# Designing a minibinder for a Bacillota Se/S carrier-like protein

How does a small helical protein hold on to a surface that mixes oily side chains, charges and exposed backbone? Covering the oily parts is favorable, but polar groups that lose their water need new partners. That is the problem posed by this site on a putative Se/S carrier protein-like domain-containing protein from Bacillota.

The target sequence, which may be one domain of the protein, is: MLDKTFILFSFEKFEEPAAALDKLKDLEKARLIPLPSQIDAGCGFALRILERDLPLALNRLTKRDYDGIFLMKRDKNGRMLIEKYVF

The starting binder, 65 residues long, is: SKDEIRESIELVKVAMRNYPGNESKIRLYIRILISNLRDDGYDDVADAIKNMPLEEIVAYLESLL

Modelled complex:
């Protein structure tokens, strides 16, 4: 399976991204990235995880730990597509 | 890859833009960047920026492209 699809968490406050990453640091490919310009949030960092890890991440994070959840895909040409995650 | 260096540059720029003059907050994100670089196999880059003055980091990373 190609792991080209990610989940992004957005944040309101400066301290939230690093704290959230600390809770998820054991997940493969979890890391902080610059917040994509398509996302409007108070903090300029996003936490990226593999899409398949979202259930585990939601078990570890509460709604107070982040602002929003987004789906990030890349097409065959490498273009980044961002949409709000629908449960 | 060079995509990882480009991402690093943007992360530093975001930190500096959002917290101008606040070196301790910017360094928090530089430490996270250092960890990302080591995970990606760029230990030499991580070592170089660890003690580098903030104003030199972006130009250094850009030189690697």
């Amino acid at each position: 399976m190609l792991d080209k699809t990610f989940i992004l968490f957005s944040f309101e406050k400066f301290e939230e991204p690093a704290a959230a990453l600390d809770k998820l640091k054991d997940l493969e490919k979890a890391r902080l990235i610059p917040l994509p310009s398509q996302i409007d949030a108070g903090c300029g960092f996003a936490l990226r995880i593999l899409e398949r890890d979202l259930p585990l991440a939601l078990n570890r994070l509460t709604k107070r730990d982040y602002d929003g959840i987004f789906l990030m895909k890349r097409d065959k040409n490498g273009r980044m597509l961002i949409e709000k995650y629908v449960f | 890859s060079k995509d990882e260096i480009r991402e690093s540059i943007e992360l530093v720029k975001v930190a500096m833009r959002n917290y101008p003059g606040n070196e301790s907050k910017i360094r928090l994100y530089i430490r996270i960047l250092i960890s990302n670089l080591r995970d990606d196999g760029y230990d030499d880059v991580a070592d170089a920026i660890k003690n580098m003055p903030l104003e030199e980091i972006v130009a250094y990373l850009e030189s690697l492209l």

The target offers two loop aromatics, Phe14 and Phe45, a strand running from Arg31 to Pro34, and a helix bearing Ala18 and Leu21. The binder meets them with its first two helices and the loop between. All structures here are computer models, and the effects on binding are predicted from them, not measured. Each trial applies mutations to the binder, working from the best design so far.

1. Does L11G/N36Q reduce the binder's affinity for the target? No, it is predicted to raise it greatly. On binder helix 2, Gln36 rests against target Arg31 as the asparagine did, but the longer side chain also hydrogen-bonds to the backbone of target Leu32. On helix 1, Gly11 gives up most of the leucine's contact with target Pro34 and Phe45. Meanwhile, binder Ala15 reaches target Phe45, binder Glu7 forms a salt bridge with target Arg31, and binder Tyr29 gains a hydrogen bond to the backbone of target Ala18. Removing bulk may let the helices settle more snugly, though neither mutation can be credited alone. Both are carried forward.

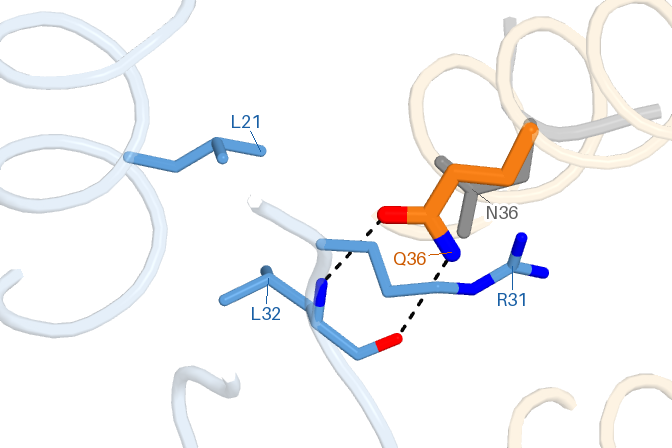
N36Q beside target Leu21, Arg31 and Leu32, with the old side chain in gray, the new one in orange and target residues in blue. The close-ups each come from a single predicted structure, whose polar contacts are dashed; only those that persist from model to model count as bonds in the text.

2. Does N18K/Y29F undermine what the best design so far does well? Yes, predicted binding falls sharply. Binder Lys18 adds a hydrogen bond to the backbone of target Ala41 and leans on Gly44, which the asparagine only grazed. But binder Phe29 lacks the tyrosine hydroxyl, and it loses the hydrogen bonds to the target backbone at Phe14 and Ala18, along with packing against Ala18 and Leu32. Those losses probably outweigh the gain.

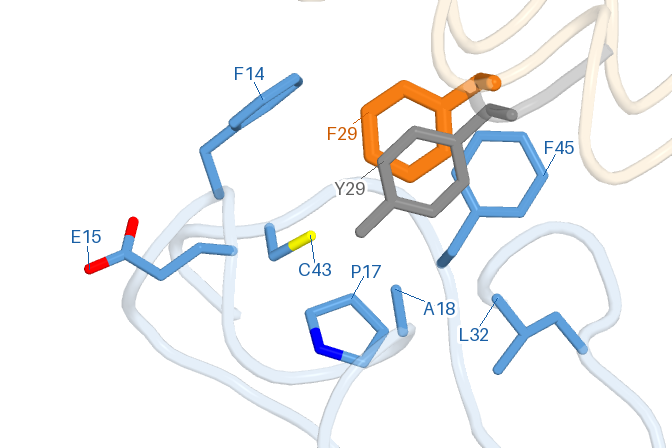
Y29F among target Phe14, Ala18, Leu32 and Phe45.

3. Should the V14L/N18F/Y29I/Q36M variant bind worse than the best design so far? Yes, it is expected to bind far worse. It has no reliable modelled position on the target, so only the old contacts offer clues. Isoleucine and methionine side chains cannot make the hydrogen bonds that binder Tyr29 and Gln36 offer the target backbone, and extra hydrophobic surface seems a poor substitute.

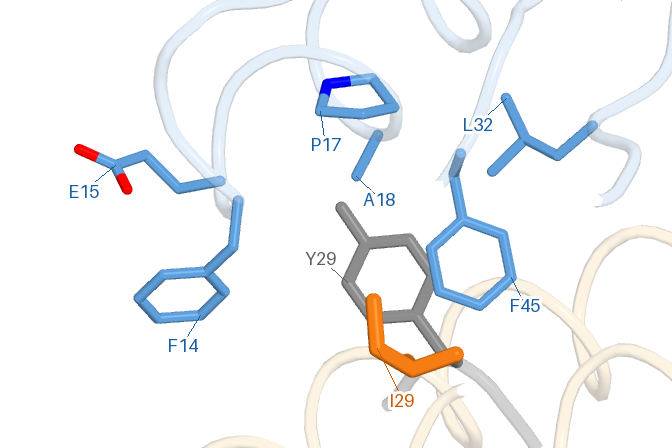
Y29I with target Phe14, Ala18, Leu32 and Phe45.

4. How does Y29S/D40A bind compared with the best design so far? Much more weakly, the prediction says, and with no clear binding arrangement. Serine keeps a hydroxyl but is probably too short to place it where binder Tyr29 does, and it has no ring to cover target Leu32 and Phe45. D40A also removes the binder carboxylate that pairs with target Arg31 from helix 2.

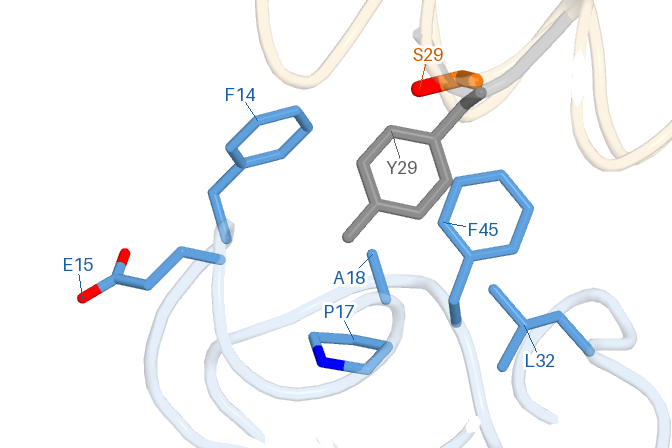
Y29S laid onto the earlier design's pose, near target Phe14, Ala18, Leu32 and Phe45.

5. Would you expect G11D/K25M to help the binder engage the target? No, it is predicted to hinder engagement severely. Binder Gly11 just brushes target Pro34 and Phe45, and binder Lys25 hardly meets target Phe14. The variant's placement is uncertain, but an aspartate at position 11 would plausibly push a charge into a tight, nonpolar space.

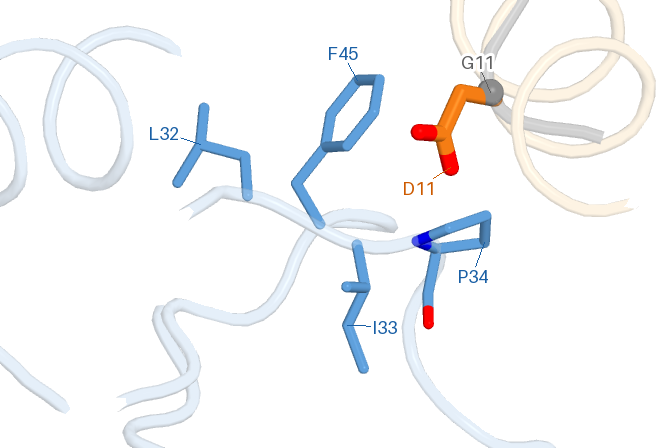
G11D overlaid on the earlier design's pose, with target Leu32, Ile33, Pro34 and Phe45.

6. Is E10W/D40V worth making? Probably not, as binding is predicted to drop steeply. Binder Trp10 lies against target Pro34 as the glutamate did, finding no new partner for its large ring. Binder Val40 loses the salt bridge to target Arg31. Elsewhere, binder Tyr29 lets go of target Ala18, and binder Glu7 leaves target Pro34 while gaining a salt bridge to target Arg48, apparently too little compensation.

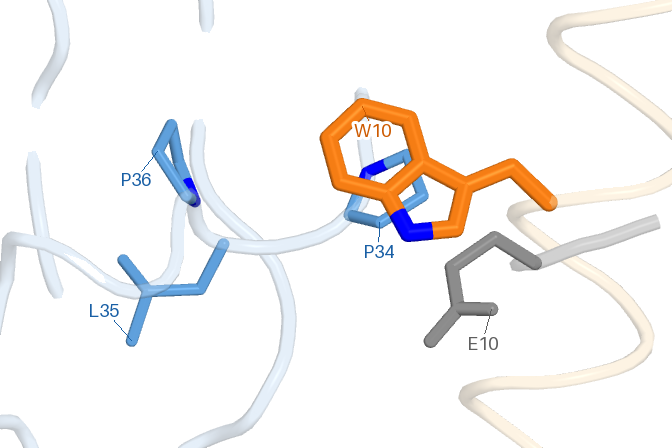
E10W next to target Pro34, Leu35 and Pro36.

7. Does E4Y/Q36W reduce affinity for the target? Yes, computed affinity is far lower, and no trustworthy complex emerges. Binder Glu4 has no stable target contact to lose, so suspicion falls on position 36. There a bulky indole replaces the slim amide that fits beside target Arg31 and bonds to the backbone of Leu32.

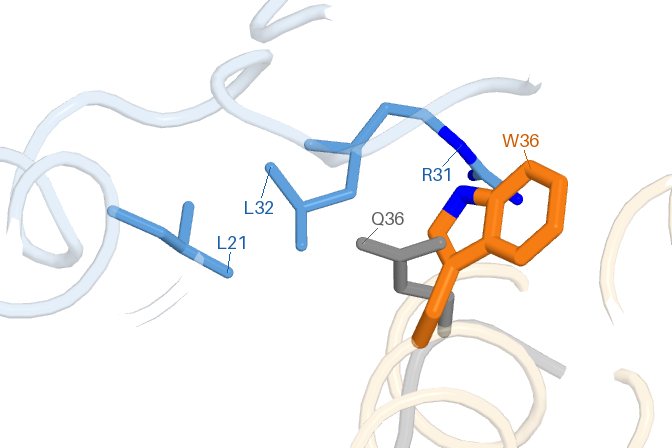
Q36W placed on the earlier design's pose, beside target Leu21, Arg31 and Leu32.

8. Does G11M/V14F/Y19M/Y29W undermine the existing interface? Yes, modelled binding is weaker. Plenty of nonpolar contact remains: binder Met11 meets target Leu32 and Phe45, the binder's new Phe14 meets target Phe14, Cys43 and Phe45, and binder Met19 stays on target Phe14. However, binder Trp29 keeps only the packing against target Leu32 and Phe45, without the tyrosine's hydrogen bonds. Binder Glu7 and Ala15 also lose touch with target Ile33 and Phe45, respectively, which suggests that the added bulk disturbs the fit.

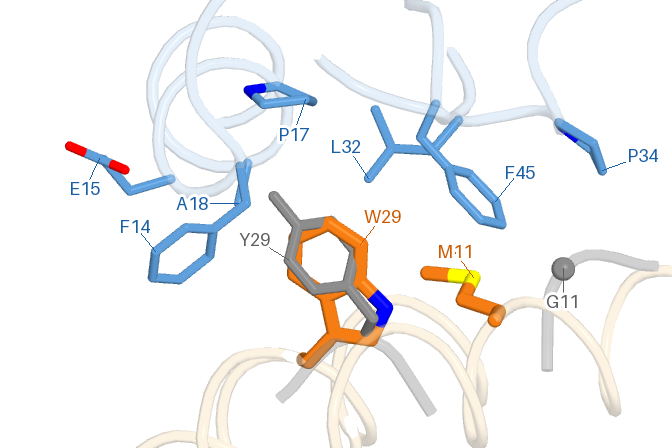
Y29W and G11M with target Phe14, Ala18, Leu32, Pro34 and Phe45.

9. In choosing what to keep, should we expect A15W/K25A/Y29F/I32W to bind worse? Yes, far worse by prediction, and its contacts cannot be read reliably. Binder Ala15 already touches target Phe45, and binder Ile32 touches target Ala18 and Leu32, so tryptophans may overcrowd both spots. Y29F again removes the hydroxyl that engages the target backbone.

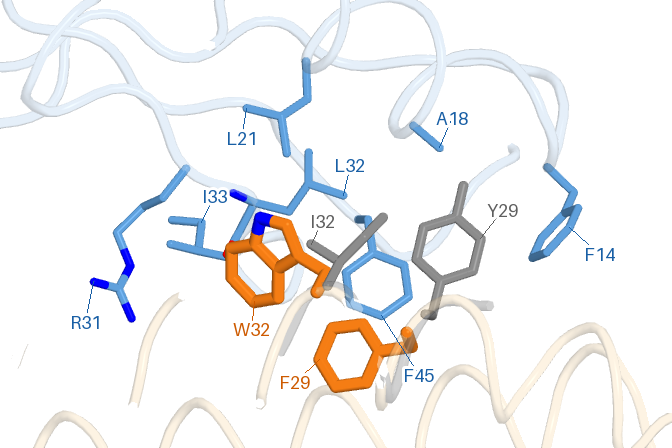
Y29F and I32W laid onto the earlier design's pose, near target Phe14, Ala18, Leu21, Leu32 and Phe45.

10. How does E7H/N18T compare with the best design so far? Its predicted binding is much weaker, with no settled position on the target. Binder Glu7 pairs with target Arg31 and lies along Ile33 and Pro34, and a mostly neutral histidine is unlikely to replace that charge pairing. Binder Asn18 only skims target Cys43 and Gly44, though its mutation may contribute too.

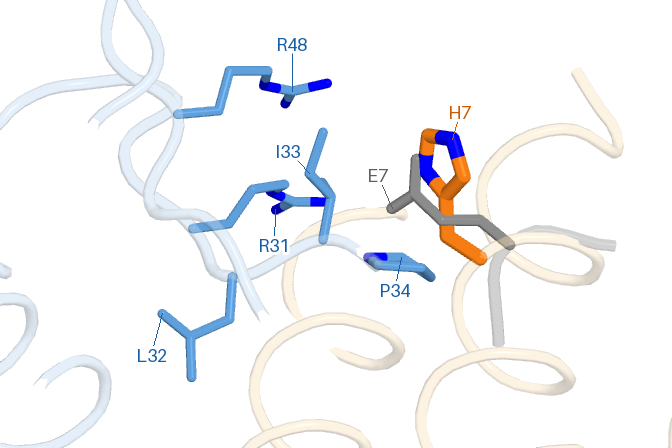
E7H beside target Arg31, Ile33, Pro34 and Arg48.

11. Would K25H/Y29A help the binder engage? No, it is expected to be a major hindrance. The model cannot place this variant with confidence. Binder Lys25 makes only glancing contact with target Phe14, so the likelier cause is the alanine at position 29, which removes both the ring and the hydroxyl.

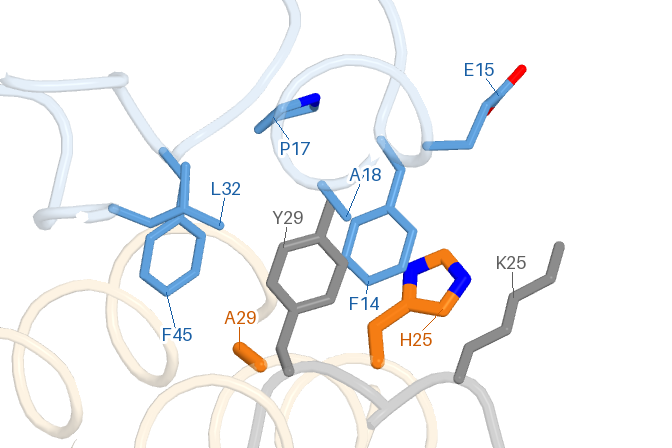
Y29A and K25H with target Phe14, Ala18, Leu32 and Phe45.

12. Is I34V/Y42R worth making? Probably, yes, since a gain in binding is predicted. Neither binder position, 34 in helix 2 or 42 in a loop, makes steady contact with the target before or after. Binder Leu28 now touches target Ala18, while binder Glu7 loses target Ile33. These small shifts do not clearly explain the gain. Both mutations are carried forward.

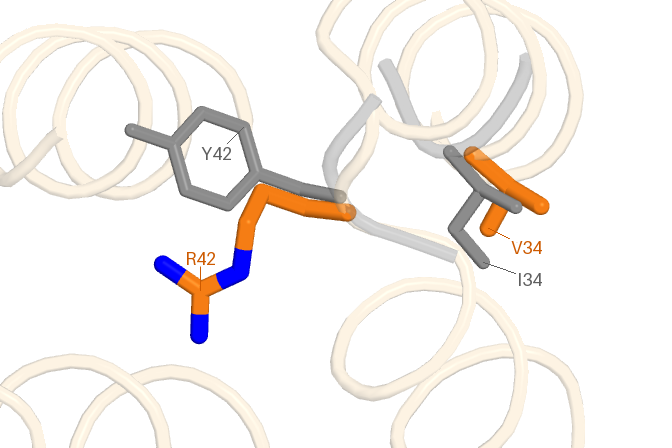
I34V and Y42R, with no target residue close enough to draw.

13. Does S8A/Y19F/I30V/E55D reduce affinity? No, predicted affinity rises. In the best design so far, the binder's loop residue Tyr19 rests on target Phe14 and hydrogen-bonds to the target backbone at Phe14 and Glu15. Binder Phe19 gives up those bonds but packs against both residues, so a hydroxyl seems dispensable here. The other three positions have no lasting target contact in either form, and binder Leu28 loses target Ala18. The contacts leave the source of the gain unclear. All four mutations are kept.

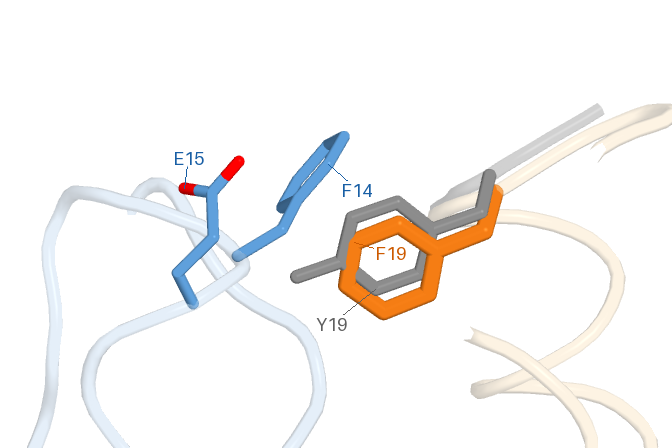
Y19F against target Phe14 and Glu15.

14. Does E7P/V14T/F19S/I32V undermine what the binder now does well? Yes, the predicted loss is large, and the bound arrangement becomes uncertain. Proline removes a salt bridge to target Arg31 and may distort helix 1. Threonine brings polarity next to target Phe45, serine removes the ring lying on target Phe14 and Glu15, and valine shortens the side chain that reaches target Ala18, Leu21 and Leu32. Any of these could matter.

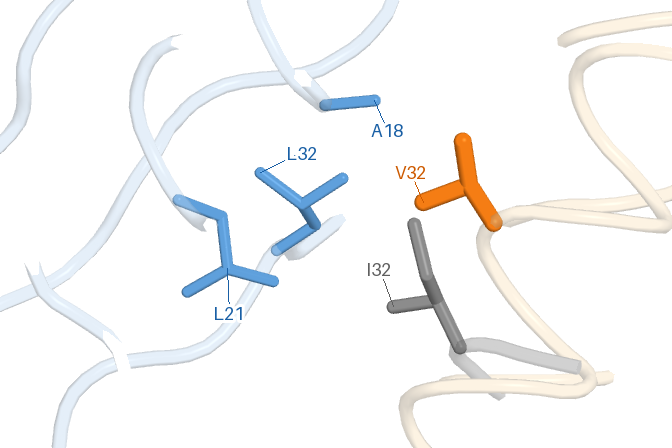
I32V facing target Ala18, Leu21 and Leu32.

15. Should E10L/V14K bind worse than the best design so far? Yes, it is computed to bind far worse, with no dependable model of the complex. Binder Val14 sits against target Gly44 and Phe45, where a long, charged lysine is probably costly to bury. The effect of replacing binder Glu10, beside target Pro34, cannot be separated out.

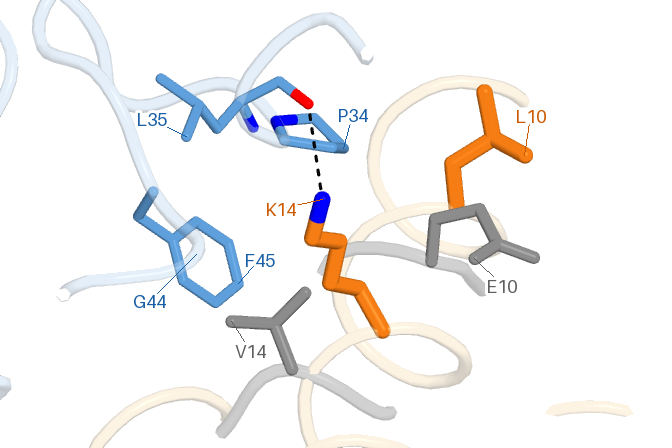
V14K and E10L with target Pro34, Leu35, Gly44 and Phe45.

16. How does A15F/Q36M bind next to the best design so far? Far more weakly in the prediction, and where it would sit is unclear. Methionine is about as long as glutamine, but its side chain cannot reproduce the hydrogen bond to the backbone of target Leu32. Phenylalanine may also be too large for the spot where binder Ala15 meets target Phe45.

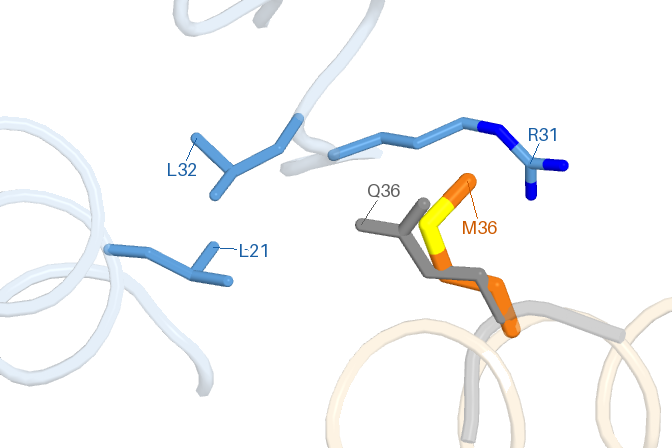
Q36M overlaid on the earlier design's pose, with target Leu21, Arg31 and Leu32.

17. Would you expect V14Q/Y29W to help engagement? No, it is predicted to hinder it badly, and the binder shifts on the target. Binder Gln14 leaves target Gly44 and Phe45 for Pro34 and Pro36, and hydrogen-bonds to Ser37. Binder Trp29 covers target Leu32, Ile33, Pro34 and Phe45 but loses the tyrosine's backbone bonds. New links form, including binder Glu7 to target Arg48 and binder Asn18 to the backbone of target Leu35, yet they do not appear to make up for the original fit.

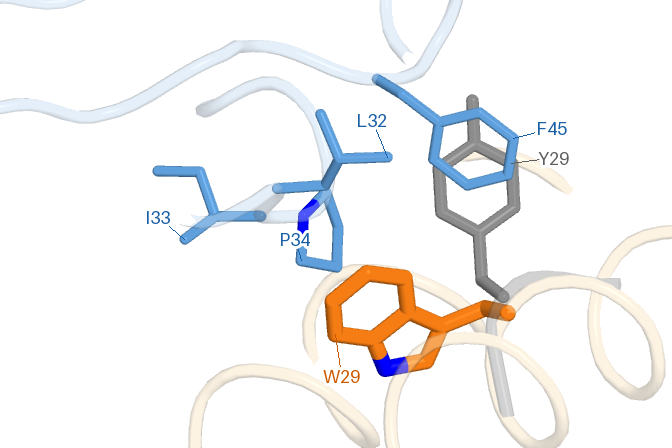
Y29W with the old binder laid onto the new pose, near target Leu32, Ile33, Pro34 and Phe45.

The best design overall comes from trial 13. It carries S8A/L11G/Y19F/I30V/I34V/N36Q/Y42R/E55D, has a confidently modelled interface and is predicted to bind far better than the starting design.

Its sequence is: SKDEIREAIEGVKVAMRNFPGNESKIRLYVRILVSQLRDDGRDDVADAIKNMPLDEIVAYLESLL

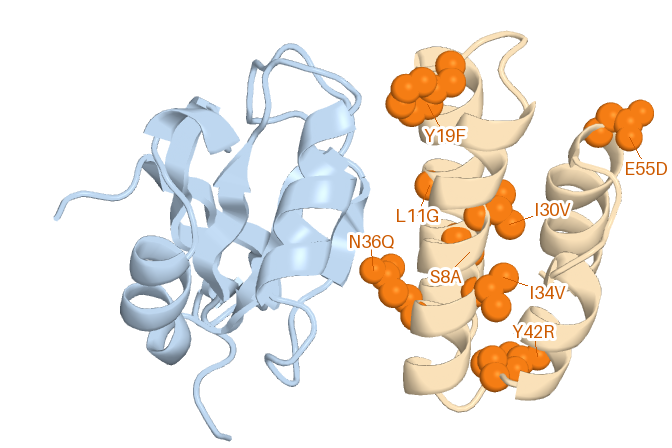
The whole final complex, with the target in pale blue, the binder in pale orange and side chains that differ from the start as orange spheres.

So what does this target want? Every trial changes several residues, so lessons about single positions are inferences. The predictions favor a binder that hydrogen-bonds to the target backbone while covering the nonpolar surface beside it. Tyrosine at binder position 29 does both, bonding to target Phe14 and Ala18 and packing against Leu32 and Phe45, and every variant that replaces it fares worse. Glutamine at position 36 adds an anchor on the backbone of target Leu32, and acidic side chains at 7 and 40 pair with target Arg31.

Around these anchors, the predictions favor closely fitting binder residues: tiny Gly11 and Ala15 and compact Val14 near target Phe45, Ile32 against target Ala18, Leu21 and Leu32, and an aromatic ring at 19 on target Phe14. They argue against charged or polar side chains at 11 and 14, large rings at 15, 32 and 36, and trading the polar anchors at 7, 29, 36 and 40 for more hydrophobic surface.